Q: What is the target, and where is its site?

A: It is a DUF4128 domain-containing protein from Hyphomicrobiales, possibly just one domain of it. The site covers a helical stretch near the N-terminus and neighbouring loops. All structures and binding effects here are computed, not measured.

Q: The binder is a nanobody, and both chains are numbered sequentially, without an antibody scheme.

Target: MPASGINGKIGDALEGHLVAFVTDRALPVYWLNKTGPSPTPPTYLETSLTRNNTRPTAFRTDTLKGLFQISVRSPLGVGNNPADEIADALVTLYARGTWITRDGITVRVANSWAAGPFKDDTRWHVPVIVDWFVQNNL

Starting binder: EVQLVESGGGLVQAGGSLRLSCAASGSTVSDYISGWYRQAPGKQRVVVASILTDGTTAYSNSVKGRFTISRDNAKNTVYLQMNSLKPEDTAVYYCWLRKSFGPDYWGQGTQVTVSS

Folding the sequences together gives this model.
């Protein structure tokens, strides 16, 4: 099975937790920087996933951690209430202490927050950051 | 190689029912997050139903209570049961499979037309 190792399971758990949220809201998503719907929708989410082992040792090789980012993108010039409401709901969805158990692993959320918004030439952007970890047993 | 074959679309009167099927080959469908999207003429493709690897389902507000997504692992097939169809349900319906790593897979689409 492609991407069936621990890294694939972590991604599937974190993104799977988001699926109900986006389905309920009919929100378009560009998953893990893959190409998404065309033409680009006015409001959409984009996800990315980073794994970081800050100090791997024999005692610490059983802990994986990283960041899952959900970027809320919205049109310029219309105010930010919809993007802020989505971002706030995402922080609630990934609240500190959330456990996501799927496919035999549990991904735990250490923290989540909406980072400072910014704009580029085309879009307003509200990044939601999810700080996650997994304890591997030997 | 993963291939998705959709079937079950057609013309139906408002209030009627259709069942869409998405038969997968080259993969085990239960290992993927699966879904159905639709694209009405002139509109963007939007999700209407999803089923996760553990069987949890989700629905857009426009179809809740009328549509049911399910999976038959023995037949390696995902279904969308569509009841109480309305003219606004007219669209091309696409089956979708994804994992976090690797490509997403899409079917070719099946047309559903709901007449008043």
């Amino acid at each position: 099975m492609p991407a069936s190792g621990i890294n694939g399971k972590i991604g599937d758990a974190l993104e799977g937790h988001l699926v109900a949220f986006v389905t309920d809201r009919a929100l378009p998503v560009y998953w893990l920087n893959k190409t998404g719907p065309s033409p680009t929708p006015p409001t959409y989410l984009e996800t990315s996933l980073t794994r970081n082992n800050t100090r791997p040792t024999a005692f610490r090789t059983d802990t994986l951690k990283g960041l899952f980012q959900i970027s809320v993108r919205s049109p310029l010039g219309v105010g930010n209430n919809p993007a802020d409401e989505i971002a706030d709901a995402l922080v609630t969805l990934y609240a500190r202490g959330t456990w996501i158990t799927r496919d035999g692993i549990t991904v735990r959320v250490a923290n989540s927050w909406a980072a400072g918004p910014f704009k580029d030439d085309t879009r307003w952007h509200v990044p939601v950051i999810v700080d996650w970890f997994v304890q591997n047993n030997l | 190689e993963v291939q998705l074959v959709e079937s079950g679309g057609g013309l139906v009167q408002a209030g009627g029912s259709l069942r869409l099927s998405c038969a997968a080959s080259g993969s085990t469908v239960s290992d993927y997050i699966s879904g159905w999207y639709r694209q009405a003429p002139g509109k963007q493709r939007v999700v209407v139903a999803s089923i996760l690897t553990d069987g949890t389902t989700a629905y857009s507000n426009s179809v809740k209570g009328r549509f049911t997504i399910s999976r038959d692992n023995a037949k390696n097939t995902v279904y969308l049961q569509m009841n109480s169809l309305k003219p606004e349900d007219t669209a091309v319906y696409y089956c979708w499979l994804r994992k976090s790593f690797g490509p997403d897979y899409w079917g070719q689409g099946t047309q559903v037309t709901v007449s008043s």

How do they meet?

A: The binder's CDR1, CDR2 and framework lie against target V19, A20, T23 and D24, while its CDR3 reaches target D12, W31 and K34.

Q: The first round changes the binder's Y to F at position 32 and L to F at position 52. Is predicted binding weaker or stronger?

A: Much weaker, with no reliable pose. In CDR1, Y32 has no steady contact, while L52 in CDR2 rests against target G16 and V19. A ring may crowd that helix, but either change could be responsible.

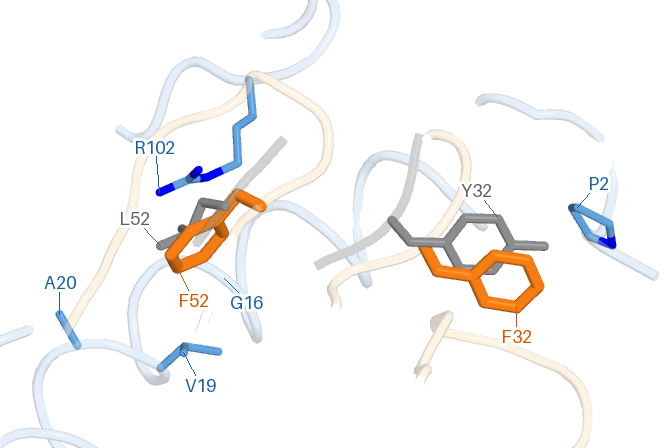
L to F at position 52 and Y to F at position 32 near target G16 and V19, with old side chains gray, new ones orange and target residues blue. Dashes in these pictures mark polar contacts in a single prediction; the text goes by what most predictions agree on, which may be fewer bonds.

Q: Are T to S at position 53 and S to R at position 100 a predicted upgrade over the current lead, still the starting design?

A: No, a large downgrade, without a trustworthy pose. In the lead, T53 in CDR2 hydrogen-bonds to target D103, and S100 in CDR3 to target D12. Arginine may be too bulky despite its complementary charge, though the changes are not separated.

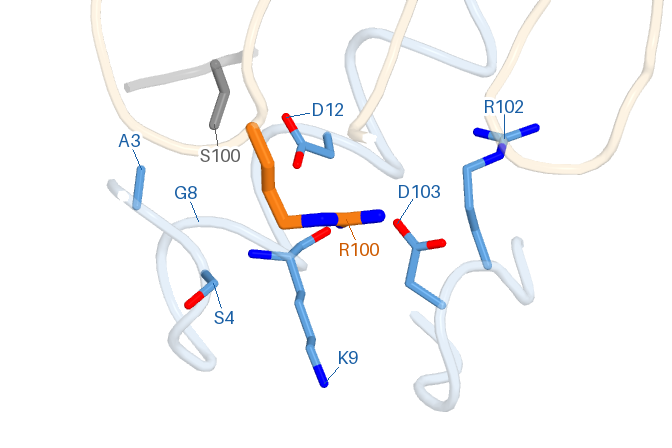
S to R at position 100, laid onto the earlier pose near target G8 and D12.

Q: Predicted gain, loss or no change from Y to V at position 59?

A: Gain, making this the current lead. Either CDR2 side chain only grazes target T23 and D24, but binder N61 gains a hydrogen bond to the backbone of D24. Removing the ring may let this segment settle better.

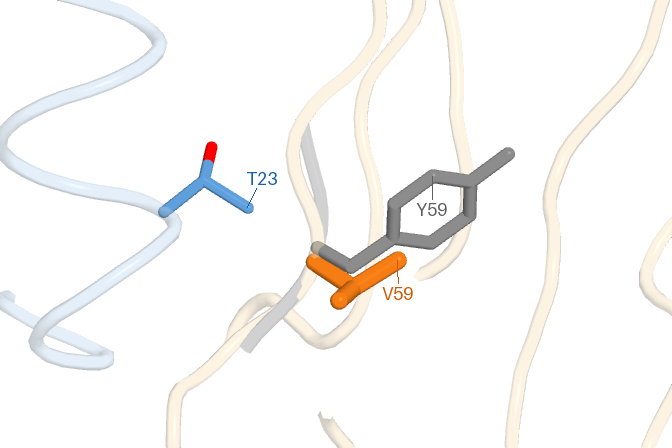
Y to V at position 59 near target T23.

Q: Is T to V at position 53 expected to enhance or reduce affinity?

A: To reduce it. Threonine now only brushes target R102 and D103, and valine has no steady contact. A hydroxyl plausibly suits those charged neighbours better. Binder Q44 also loses its hydrogen bond to the backbone of target P39.

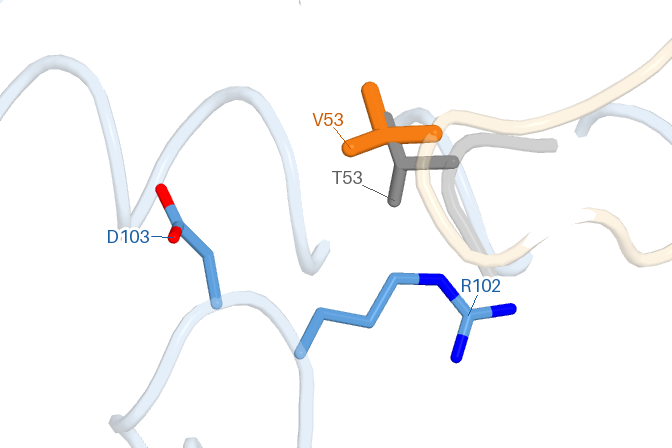
T to V at position 53 near target R102 and D103.

Q: Characterise the modelled outcome of S to K at position 100.

A: Severely impaired binding, with no dependable pose. Serine fits against target G11 and D12, and its backbone hydrogen-bonds to target D12 and K34. Lysine is probably too long for this spot.

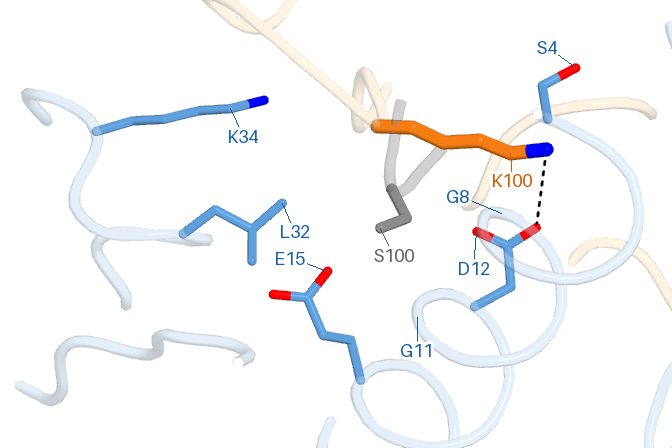
S to K at position 100 near target G11, D12 and K34.

Q: With I to V at position 33 and S to M at position 100, is the binder predicted to attach better?

A: No, far less well, and its placement is uncertain. Shortening I33 in CDR1 could loosen its contact with target V19, while methionine could crowd target G11 and D12. Neither is tested alone.

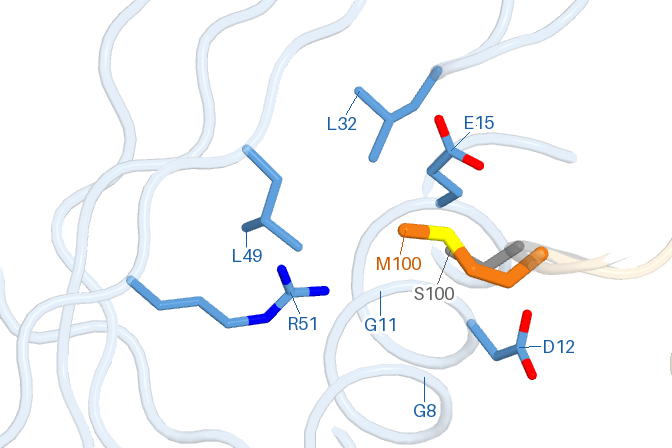
S to M at position 100 near target G11 and D12.

Q: Weaker or stronger in the prediction: G to Q at position 102 with D to E at position 104?

A: Stronger, and both CDR3 changes enter the lead. The contacts do not explain it well. The binder loses D104's salt bridge and several backbone hydrogen bonds to target K34. Q102 merely skims target A3, and E104 target W31 and K34, although binder F101 gains contact with target L49.

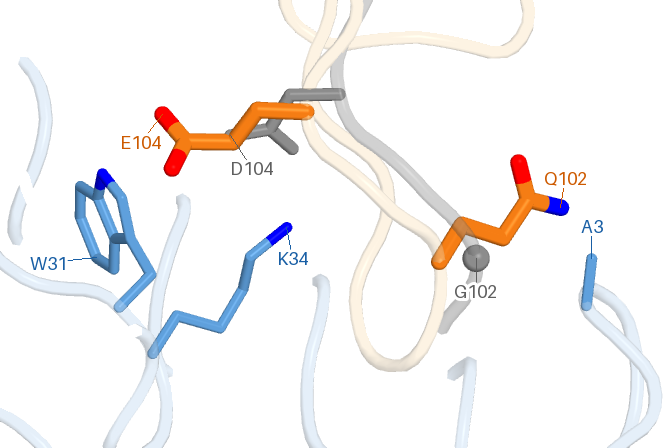
G to Q at position 102 and D to E at position 104 near target A3, W31 and K34.

Q: Are R to L at position 98 and F to N at position 101 a computed upgrade?

A: Yes, and both are carried forward. In CDR3, R98's salt bridge to target E15 goes, and leucine lies against target W31 and K34. N101 gives up most of phenylalanine's contact with target N7, G8, L32 and L49. Meanwhile, the backbones of binder K99 and Q102 gain hydrogen bonds to K34. Removing a positive charge beside that lysine may help, but the credit cannot be divided.

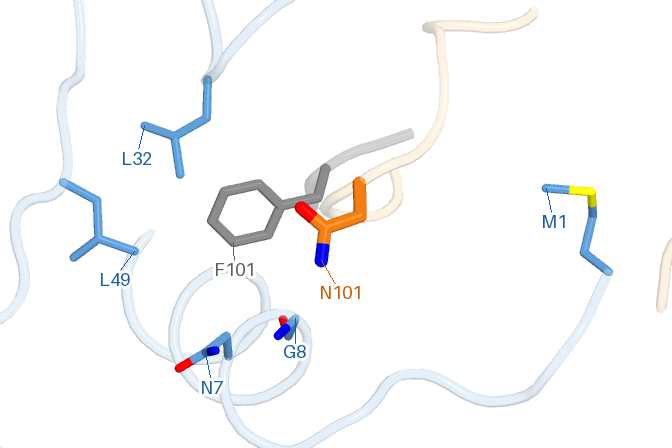
F to N at position 101 near target N7, G8, L32 and L49.

Q: Gain, loss or no change in modelled binding from S to E at position 50 and S to N at position 100?

A: A large loss, and the pose shifts. S50 in CDR2 hydrogen-bonds to target T23, whereas E50 meets target W99 and forms a salt bridge with target R108. N100 leaves target D12 for target K65. The larger side chains may not fit the original site.

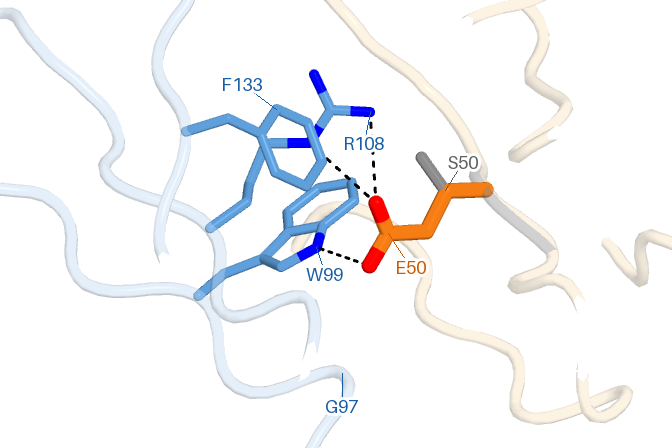
S to E at position 50, with the old binder laid onto the new pose near target W99 and R108.

Q: Should L to F at position 98 and S to D at position 100 be expected to enhance or reduce affinity?

A: To reduce it greatly. F98 adds contact with target E15, but binder W96 loses target W31, perhaps through crowding. D100 gains a salt bridge to target R51, yet sits near the like charge of E15, which may offset it.

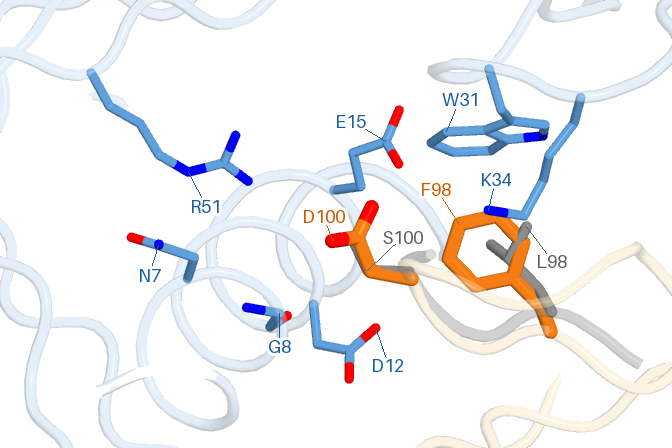
S to D at position 100 and L to F at position 98 near target E15, W31 and R51.

Q: Characterise the predicted outcome of Y to G at position 32.

A: Greatly impaired binding. Tyrosine hardly reaches target M1, and glycine has no steady contact. However, binder S100 loses its close fit against target G11 and D12, trading a backbone hydrogen bond for a side-chain one. Y32 may support CDR3 indirectly.

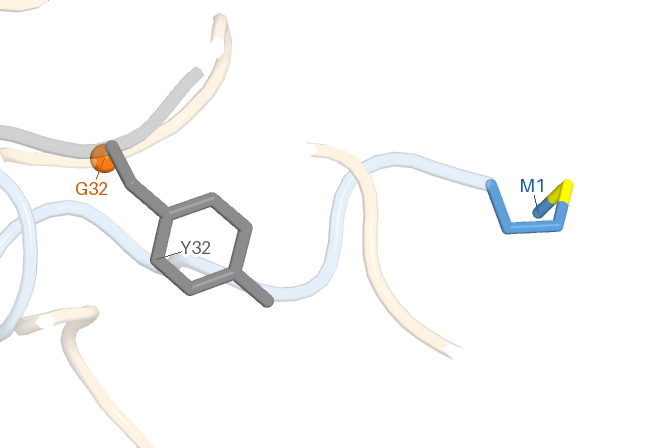
Y to G at position 32 near target M1.

Q: After S to H at position 100 and E to D at position 104, does the modelled binder attach better?

A: No, less well. H100 loses target G8 but reaches target L32 and hydrogen-bonds to target E15. D104 stays against target K34 and adds a hydrogen bond to the backbone of target T35. These added contacts leave the decline unexplained.

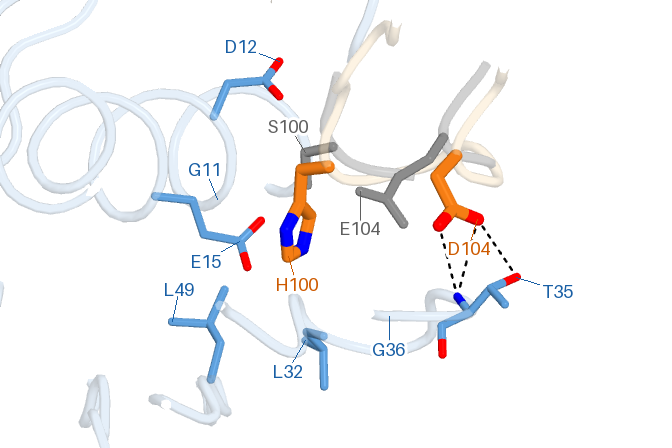
S to H at position 100 and E to D at position 104 near target E15, L32 and T35.

Q: Is predicted binding weaker or stronger with L to I at position 98 and E to A at position 104?

A: Much weaker, with no convincing pose. Both original side chains touch target K34, and L98 also covers target W31. Earlier branching at 98, or lost length and charge at 104, could disturb that patch.

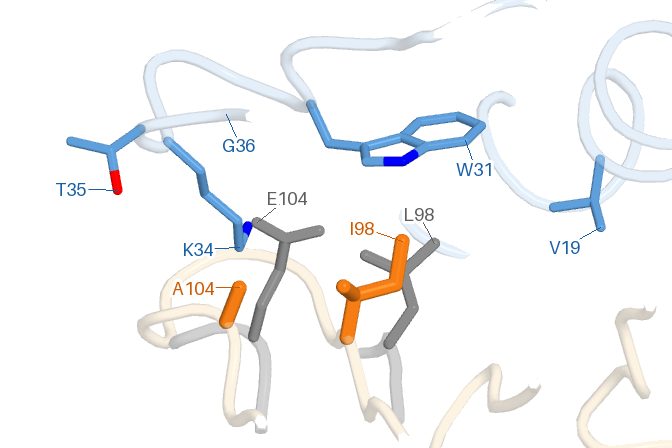
L to I at position 98 and E to A at position 104 near target W31 and K34.

Q: Are L to V at position 98 and K to R at position 99 a predicted upgrade?

A: No, a steep downgrade. Valine keeps target K34 but no longer reaches target W31, a plausible cost. R99 adds a hydrogen bond to target S4, and binder S100 gains hydrogen bonds while fitting less closely against target D12.

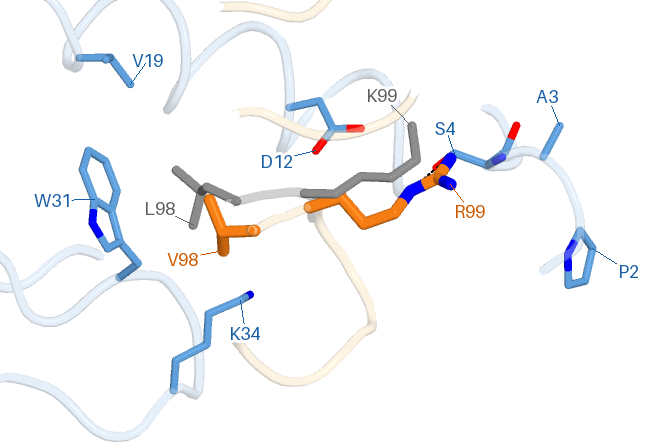
K to R at position 99 and L to V at position 98 near target S4, W31 and K34.

Q: Computed gain, loss or no change from S to L at position 100?

A: Loss. Leucine keeps the backbone hydrogen bond to target D12 but trades close contact with it for target L32. A small polar side chain seems to suit this acidic neighbourhood better.

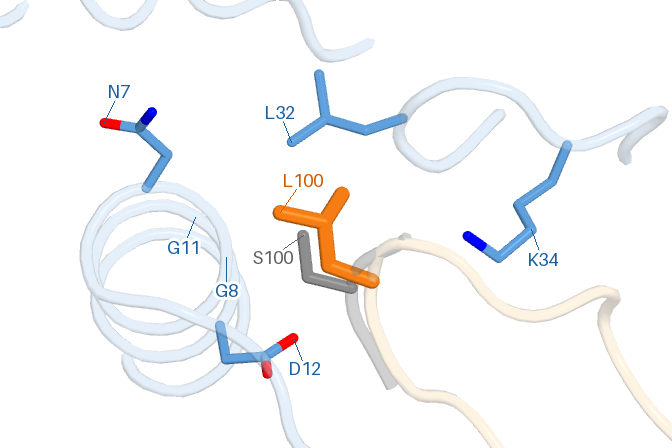
S to L at position 100 near target D12 and L32.

Q: What is expected for affinity from A to H at position 58 and K to E at position 99?

A: A sharp reduction. H58 in CDR2 keeps alanine's contacts with target A20 and T23. E99 gains target P2 and A3 but brings negative charge near target D12, against which binder S100 loosens. Repulsion is a possible cause.

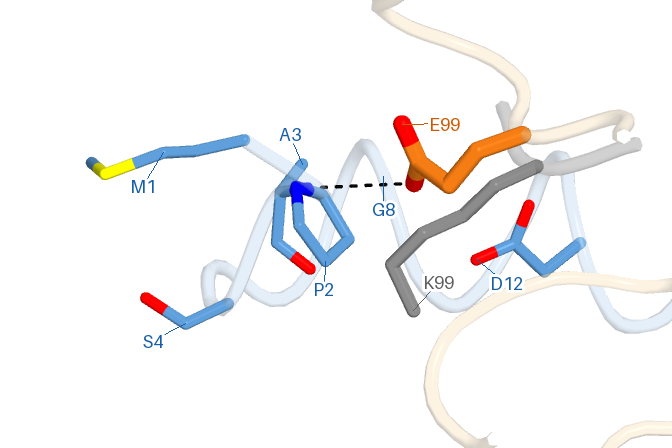
K to E at position 99 near target P2, A3 and D12.

Q: Characterise the computed outcome of Q to S at position 102.

A: Essentially unchanged binding, so the lead keeps glutamine. Serine loses target M1, and binder L98 loses contact with target K34. The backbone hydrogen bond from 102 to K34 survives and may matter more than the side chain.

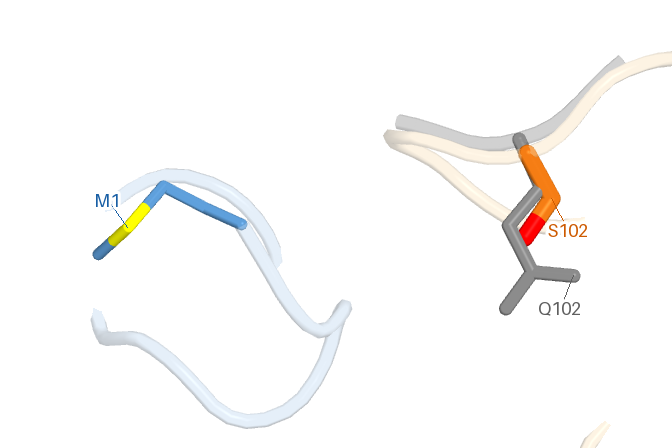
Q to S at position 102 near target M1.

Q: With V to T at position 59 and E to P at position 104, is attachment predicted to improve?

A: No, it is far poorer, and no credible pose emerges. V59 has little target contact, while E104 lies against target K34. Proline removes that charge and could distort CDR3, though threonine may contribute.

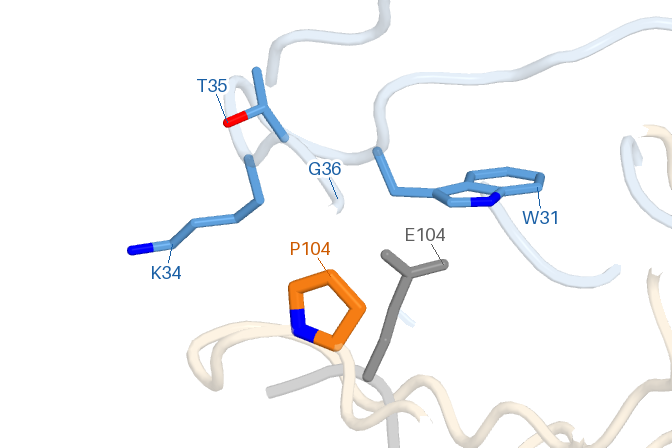
E to P at position 104 near target W31 and K34.

Q: Which design is best overall?

A: It carries Y to V at position 59, R to L at position 98, F to N at position 101, G to Q at position 102 and D to E at position 104. Its predicted binding is far better than the start's, with a confidently modelled interface.

Final binder: EVQLVESGGGLVQAGGSLRLSCAASGSTVSDYISGWYRQAPGKQRVVVASILTDGTTAVSNSVKGRFTISRDNAKNTVYLQMNSLKPEDTAVYYCWLLKSNQPEYWGQGTQVTVSS

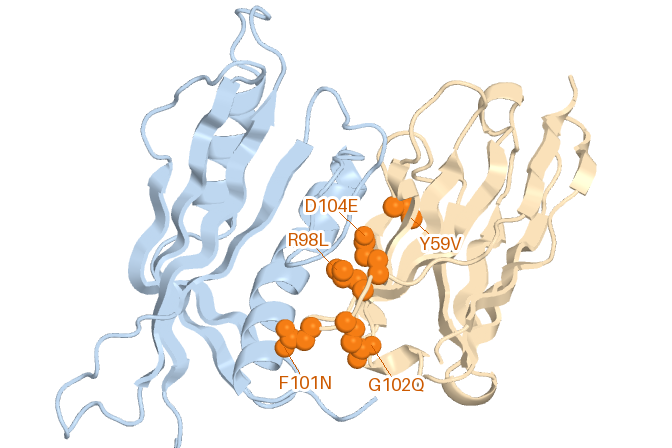
The final complex, with the target pale blue, the binder pale orange and side chains that differ from the start as orange spheres.

Q: What does this target want from a binder?

A: The predictions favor a small serine at binder position 100, against target G8, G11 and D12. They favor leucine at 98 beside W96, covering target W31, with E104 and the backbones of 99 and 102 holding target K34. Glutamine and serine both serve at 102.

Along the target helix, the best model uses hydrophobic I33, V47, L52 and A58, with S50 hydrogen-bonding to target T23, and N61 and K64 engaging target D24. Binder Y32, T53 and V59 are favored despite little direct contact.

The predictions argue against bulk at 100, glycine at 32 and valine at 53. Less certainly, because these come from paired changes, they disfavor beta-branched or aromatic residues at 98, acids near target D12 and E15, and alanine or proline at 104.